A nanobody against a DUF1902 domain-containing protein

The site poses a mixed chemical problem. Aromatic and aliphatic side chains lie among acidic ones, on strands and loops that also offer backbone hydrogen bonds, so a binder has to cover greasy surface without leaving nearby polar groups unpaired. The target is a DUF1902 domain-containing protein from Pseudomonadota, and the binder is a nanobody (VHH).

Target sequence: MLRIFYMDDCEWWIGDATEAEMIAAFQDEYGEREGMEDEVYALSDDLLDSTPFYYDENDLSLTRTFREQLALEDHNDPTPRLFAGTEW

Starting nanobody: QVQLQESGGGLVQAGGSLRLSCAASGYTFRYSANGWYRQAPGKEREFVAAIGIGGRTKYADSVKGRFTISRDNAKNTVYLQMNSLKPEDTAVYYCAARVIGRSRSMYWGQGTQVTVSS

Computed backbone of the complex, before any changes:
Amino acid sequence: MLRIFYMDDCEWWIGDATEAEMIAAFQDEYGEREGMEDEVYALSDDLLDSTPFYYDENDLSLTRTFREQLALEDHNDPTPRLFAGTEW
Amino acid sequence: QVQLQESGGGLVQAGGSLRLSCAASGYTFRYSANGWYRQAPGKEREFVAAIGIGGRTKYADSVKGRFTISRDNAKNTVYLQMNSLKPEDTAVYYCAARVIGRSRSMYWGQGTQVTVSS
Repeated sequence: MLRIFYMDDCEWWIGDATEAEMIAAFQDEYGEREGMEDEVYALSDDLLDSTPFYYDENDLSLTRTFREQLALEDHNDPTPRLFAGTEW
Repeated sequence: QVQLQESGGGLVQAGGSLRLSCAASGYTFRYSANGWYRQAPGKEREFVAAIGIGGRTKYADSVKGRFTISRDNAKNTVYLQMNSLKPEDTAVYYCAARVIGRSRSMYWGQGTQVTVSS
């Protein structure tokens, strides 16, 4: 089952994977960082229903919840990958 | 419509301080990351500082220890406190924002001039 993980202050990832597997994939992409086990977590139902996803860059009045956007993802692809971010 | 409006720029002597402000509207401010970039004449725009949704900060090495980014969610405003200013800090400073999404689009302000005289 796909889950959304908070990875850090600017990125959420999606995957059908353990927290450790999500961290490993993130570090393969961006390099190792200490202490990720203390910061990374799967999102609760409350956070899935309250966190906005801005899906139209030209109209920021248009949002889905993270739960609504999760329903649109490819649930046959378990691969840890970027879900959303405010990356700098 | 997204608007980012910088203020607080000006002329200051080396060693002085300025505080830049960036007022944001047209989106839900608390669900954004914010940052400051600067561009000197003839140079590419360069990163200065950023503050994430949860308050984590990042700084360019050239400003670390001298500049502080902060924000006030109640006022929809991000700040850049600039201390110990040097002539090399002279640039147009731009406020920037990103919102939670998959697009890599960055929303920019108009810029405010900072001039540091020796």

All structures and binding outcomes here are computed, not measured. Numbering is sequential along each chain and follows no antibody scheme. Every edit is in the binder, and each trial is built on and compared with the best design so far.

Trial 1. Tyr31→Leu, in CDR1, gives a predicted loss in affinity. The tyrosine rests against the target's Pro52, an aromatic–proline pairing that is often favorable. With leucine the complex cannot be modeled reliably, so a need for the flat ring is only an inference. Tyr31 stays.

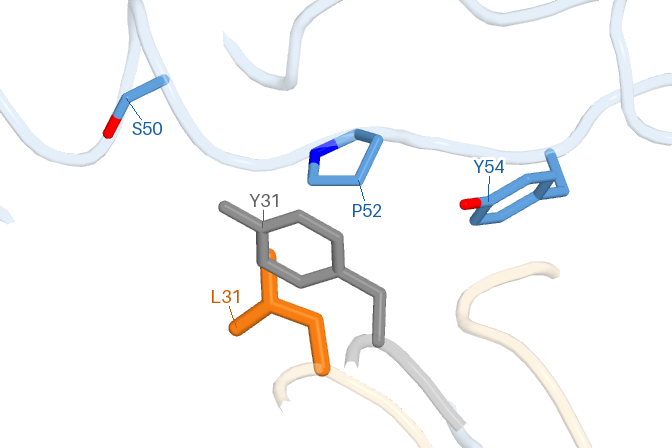
Tyr31→Leu near the target's Ser50, Pro52 and Tyr54, with the old side chain gray, the new one orange and target residues blue. Only one of the repeated predictions is pictured each time, with dashes for its possible hydrogen bonds; the text follows the consensus of the predictions, so the two can differ.

Trial 2. The binder bearing Arg104→Tyr, in CDR3, is predicted to engage the target more tightly. A salt bridge to the target's Glu87 gives way to packing against that residue. Elsewhere, binder Tyr37 and Lys58 gain hydrogen bonds to the target's Trp88, while binder Arg56 and Arg98 lose some packing. A better fit around Trp88 may outweigh the lost ion pair. The edit is carried forward.

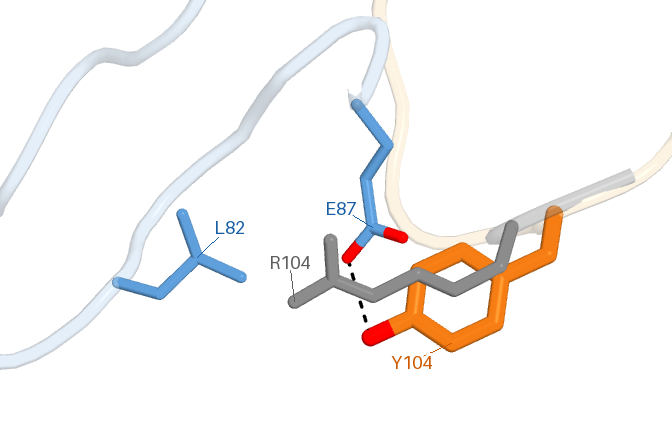
Arg104→Tyr with the target's Leu82 and Glu87.

Trial 3. Modeling suggests that Val99→Leu, in CDR3, loosens binding greatly. Valine packs against the target's Tyr54 and Leu60, and the variant yields no trustworthy binding geometry. The short, β-branched valine may suit both the space and the extended backbone beside it, where binder Ile100 hydrogen-bonds to the target's Tyr54. Val99 stays.

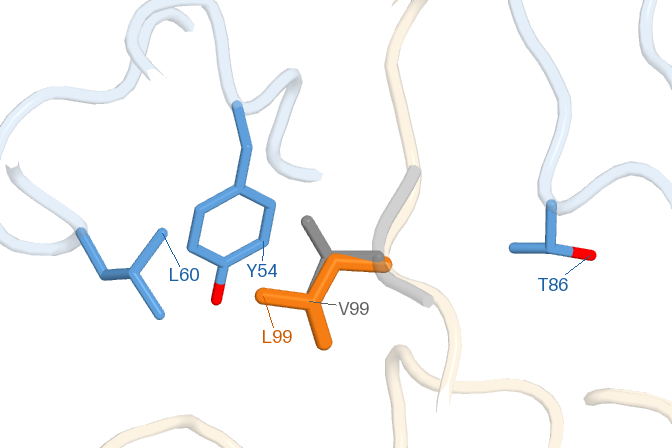
Val99→Leu with the target's Tyr54, Leu60 and Thr86.

Trial 4. With Thr28→Ile, in CDR1, predicted binding goes up. Threonine only grazes the target's Tyr54. Isoleucine packs on the target's Pro52, and its backbone hydrogen-bonds to Tyr54. It keeps the β-branch while adding hydrocarbon, which plausibly suits the nonpolar proline ring. Ile28 is adopted.

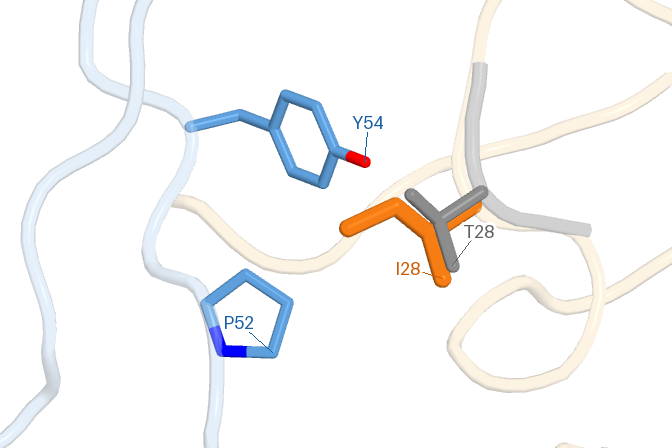
Thr28→Ile with the target's Pro52 and Tyr54.

Trial 5. The computed verdict on Gly55→His, in CDR2, is that binding holds about steady. The glycine backbone hydrogen-bonds to the target's Asp9, whereas histidine hardly reaches it. That bond appears dispensable, and the imidazole adds no evident benefit. Gly55 stays.

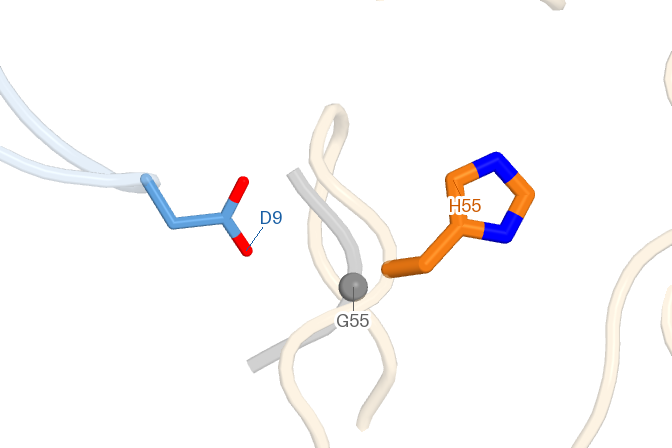
Gly55→His with the target's Asp9.

Trial 6. Given Arg102→Gln, in CDR3, binding is expected to diminish. Arginine packs on the target's Phe53 and Phe83, hydrogen-bonds to the Phe83 backbone and forms a salt bridge with Glu73. Glutamine keeps the Phe53 contact and the hydrogen bond, but loses the Phe83 packing and the salt bridge. Length and positive charge both seem useful here, so Arg102 stays.

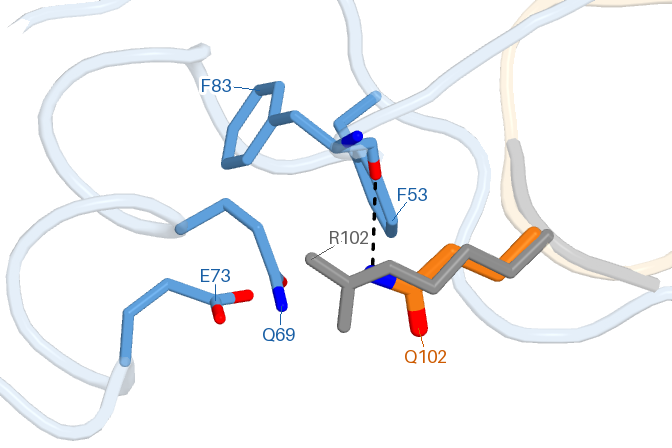
Arg102→Gln with the target's Phe53, Gln69, Glu73 and Phe83.

Trial 7. Tyr27→Phe in CDR1 and Arg56→Ser in CDR2 together give a predicted gain in affinity. Tyr27 only brushes the target's Tyr54 and Leu60, while phenylalanine settles against Tyr54. Arg56 pairs with the target's Asp8 and Glu39 but also sits near the like charge of its Arg33. Serine gives up those salt bridges, removes the possible repulsion and adds a side-chain hydrogen bond to the target's Asp9 alongside the backbone one. Binder Phe47 and Tyr104 lose some packing. Neither edit can be credited alone, and both are carried forward.

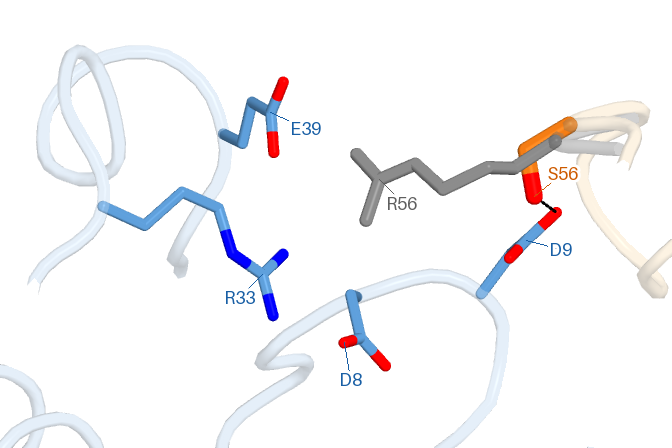
Arg56→Ser with the target's Asp8, Asp9, Arg33 and Glu39.

Trial 8. The binder bearing Tyr31→Arg in CDR1 and Tyr107→Trp in CDR3 is predicted to engage the target far less tightly. Tyr31 lies on the target's Pro52, and Tyr107 packs on the target's Leu60 and hydrogen-bonds to its Glu57 backbone. The edits remove a ring from one position and a hydroxyl from the other, but no dependable complex emerges, and the blame cannot be divided. Both tyrosines stay.

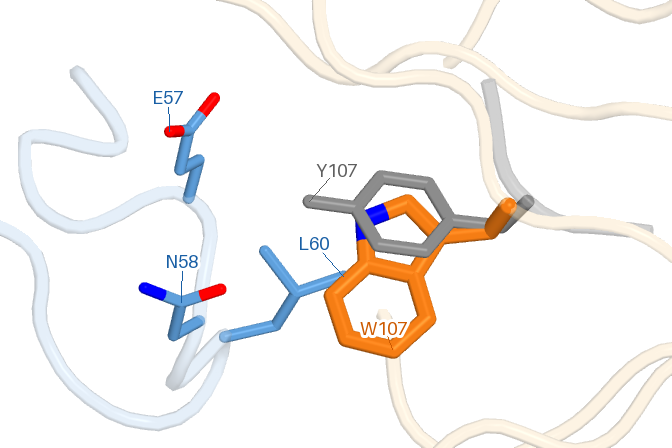
Tyr107→Trp with the target's Glu57, Asn58 and Leu60.

Trial 9. Modeling suggests that Arg102→Pro loosens binding. Proline still touches the target's Phe53, but the Glu73 salt bridge and the Phe83 packing and hydrogen bond all disappear. Binder Phe47 regains contact with the target's Trp88, apparently without compensating. As with glutamine, a shorter, neutral residue seems unable to serve both the aromatic and acidic partners. Arg102 stays.

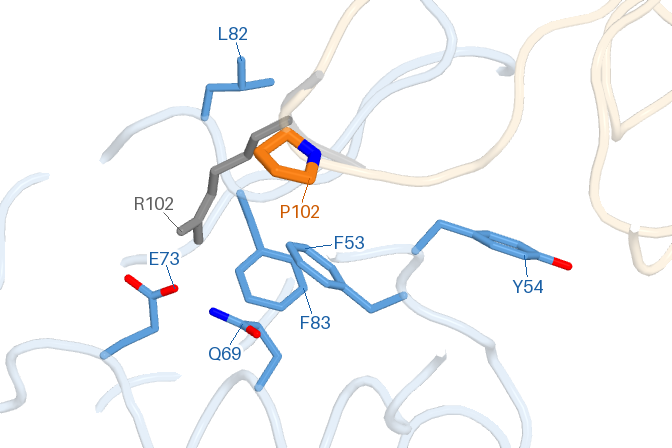
Arg102→Pro with the target's Phe53, Tyr54, Gln69, Glu73, Leu82 and Phe83.

Trial 10. With Arg98→Thr, in CDR3, predicted binding goes up. Threonine gives up a salt bridge to the target's Glu87 but keeps the hydrogen bond to its backbone, and packs along Thr86, Glu87 and Trp88. Binder Tyr104 gains a hydrogen bond to the target's Glu11 and contact with Thr86, and binder Met106 reaches Glu87. A compact polar residue probably lets the loop sit closer to the target's C-terminal tail. Thr98 is adopted.

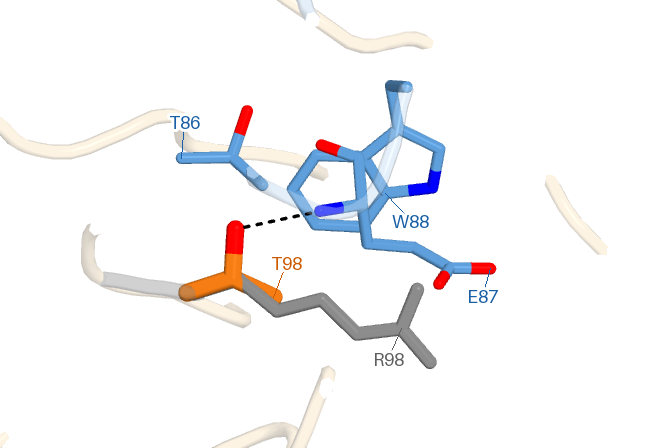
Arg98→Thr with the target's Thr86, Glu87 and Trp88.

Trial 11. The computed verdict on Thr98→Leu is that binding worsens. Leucine still packs on the target's Thr86 and Trp88, but has no hydroxyl for the Glu87 backbone and loses contact with that residue. Binder Lys58 and Tyr104 lose their hydrogen bonds to the target's Trp88 and Glu11, and binder Met106 comes off Glu87. The position appears to need both small size and hydrogen bonding. Thr98 stays.

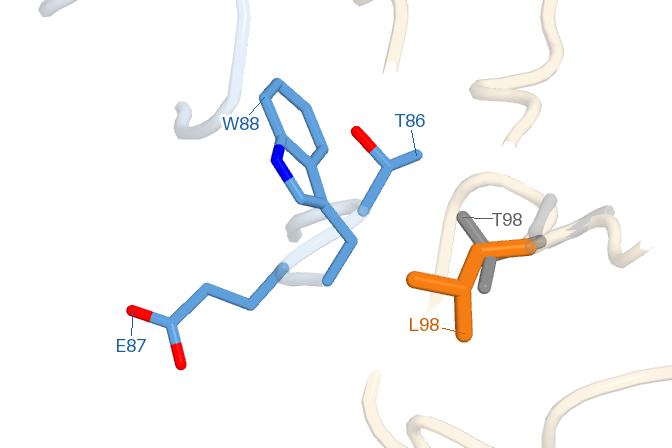
Thr98→Leu with the target's Thr86, Glu87 and Trp88.

Trial 12. Given Gly35→Leu in CDR1 and Tyr104→Asp in CDR3, binding is expected to be roughly unaltered. Leucine packs on the target's Trp88, which glycine scarcely meets, but binder Tyr37 and Ala96 lose their hold on it. Aspartate retains only packing on the target's Glu87, dropping the Glu11 hydrogen bond and the contacts with Leu82, Gly85 and Thr86. The contacts do not explain why so much loss costs so little, and the edits may offset each other. Neither is kept.

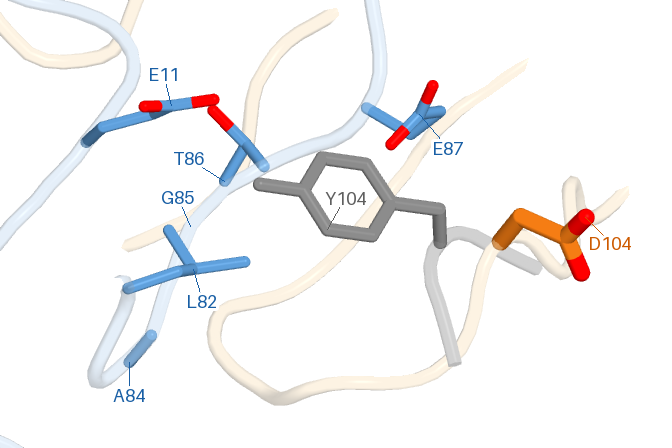
Tyr104→Asp with the target's Glu11, Leu82, Ala84, Gly85, Thr86 and Glu87.

Trial 13. Ala50→Leu, in CDR2, gives a predicted loss in affinity. Either residue packs on the target's Trp88, but with leucine the hydrogen bonds from binder Tyr37 and Lys58 to Trp88 vanish, as does that from binder Tyr104 to the target's Glu11. Extra bulk probably nudges the tryptophan out of place. Ala50 stays.

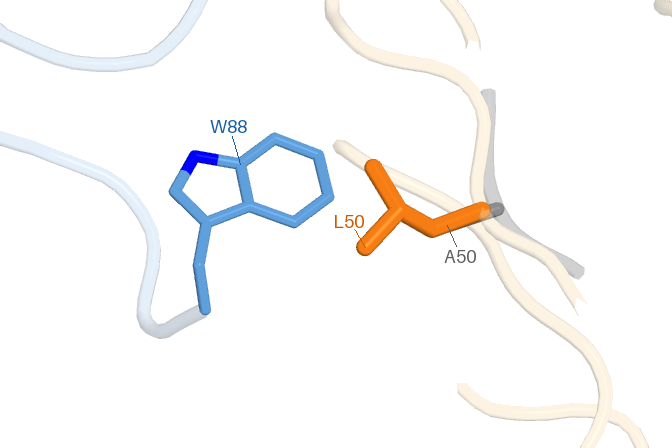
Ala50→Leu with the target's Trp88.

Trial 14. The binder bearing Tyr104→Phe is predicted to engage the target less tightly. Without the hydroxyl that bonds to the target's Glu11, the ring leaves Leu82 and Gly85–Glu87 and lies on the target's Tyr54–Glu57 stretch. Binder Ser105 gains a backbone hydrogen bond to Glu57, but binder Tyr37 and Thr98 lose their hydrogen bonds, and Phe27 loses the target's Leu60. The hydroxyl may be what holds the ring in place. Tyr104 stays.

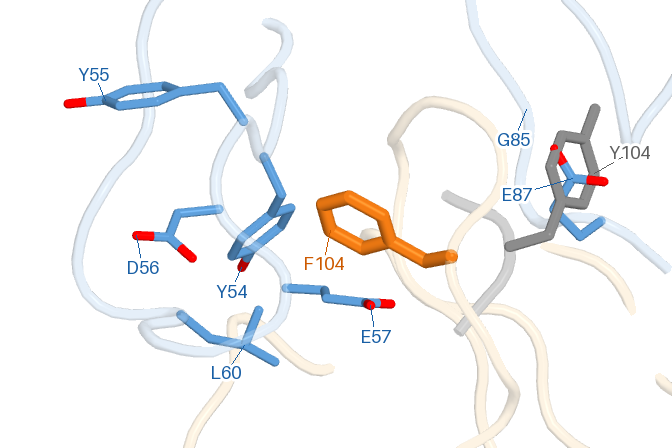
Tyr104→Phe with the target's Tyr54, Tyr55, Asp56, Glu57, Leu60, Gly85 and Glu87.

Trial 15. Modeling suggests that Tyr104→Asn loosens binding. Asparagine makes only glancing contact with the target's Glu87 and none of tyrosine's other interactions, and binder Ser103 stops packing on the target's Glu57. Polarity without reach seems insufficient, although the similarly short aspartate was tolerated alongside Leu35. Tyr104 stays.

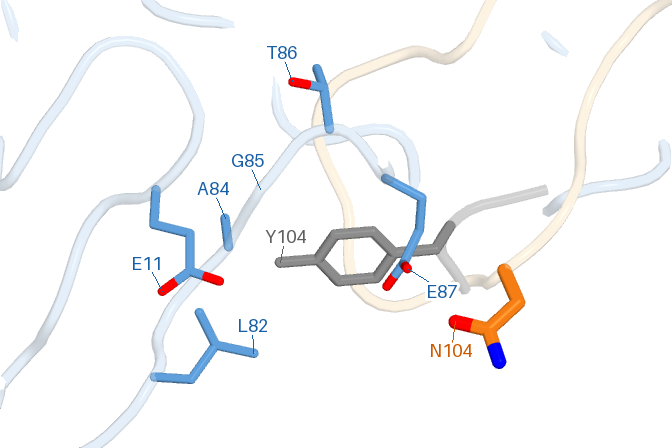
Tyr104→Asn with the target's Glu11, Leu82, Ala84, Gly85, Thr86 and Glu87.

Trial 16. With Ala50→Val, predicted binding goes down. Valine still packs on the target's Trp88, but binder Lys58 and Tyr104 lose their hydrogen bonds to the target's Trp88 and Glu11, and binder Met106 leaves Glu87. As with leucine, there seems to be little room beyond a methyl group. Ala50 stays.

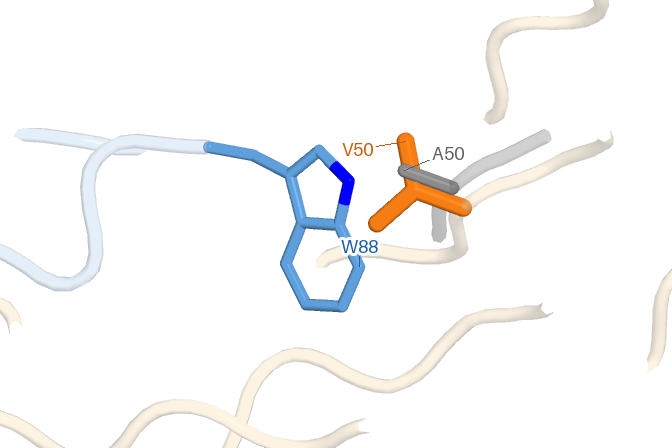
Ala50→Val with the target's Trp88.

The best design overall is the one from trial 10, carrying Tyr27→Phe, Thr28→Ile, Arg56→Ser, Arg98→Thr and Arg104→Tyr. It is predicted to bind far better than the starting nanobody, and its interface is modeled with confidence.

Final nanobody: QVQLQESGGGLVQAGGSLRLSCAASGFIFRYSANGWYRQAPGKEREFVAAIGIGGSTKYADSVKGRFTISRDNAKNTVYLQMNSLKPEDTAVYYCAATVIGRSYSMYWGQGTQVTVSS

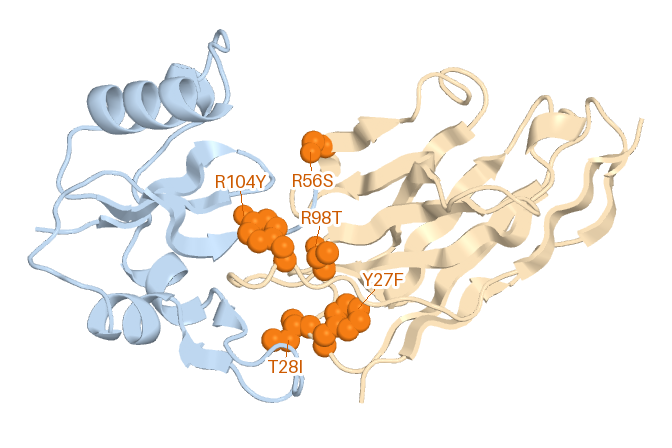
The whole final complex, with the target pale blue, the binder pale orange and side chains that differ from the start as orange spheres.

The predictions favor a binder that closely fits the target's Thr86–Trp88 tail. That means a small Ala50 beside Trp88, hydrogen bonds from Tyr37 and Lys58, a compact, polar Thr98, and Tyr104, whose ring lies along the tail while its hydroxyl reaches the target's Glu11. In the middle of CDR3, binder Ile100 and Gly101 pair with the target's backbone, and the long, cationic Arg102 links its phenylalanines and Glu73.

On the target's Pro52, Tyr54 and Leu60, the predictions favor rings and β-branched hydrocarbon: binder Ile28, Tyr31 and Val99, with Phe27 and Tyr107 alongside. CDR2 meets the target's Asp9 through its backbone and Ser56. Support for Phe27, Ser56 and Tyr107 comes only from paired edits.

The predictions disfavor extra bulk at binder position 50, leucine at 31, 98 or 99, shorter neutral residues at 102, and phenylalanine or asparagine at 104. They also argue against adding arginine merely because the target is acidic: it is favored at 102, but neutral side chains do better at 98 and 104.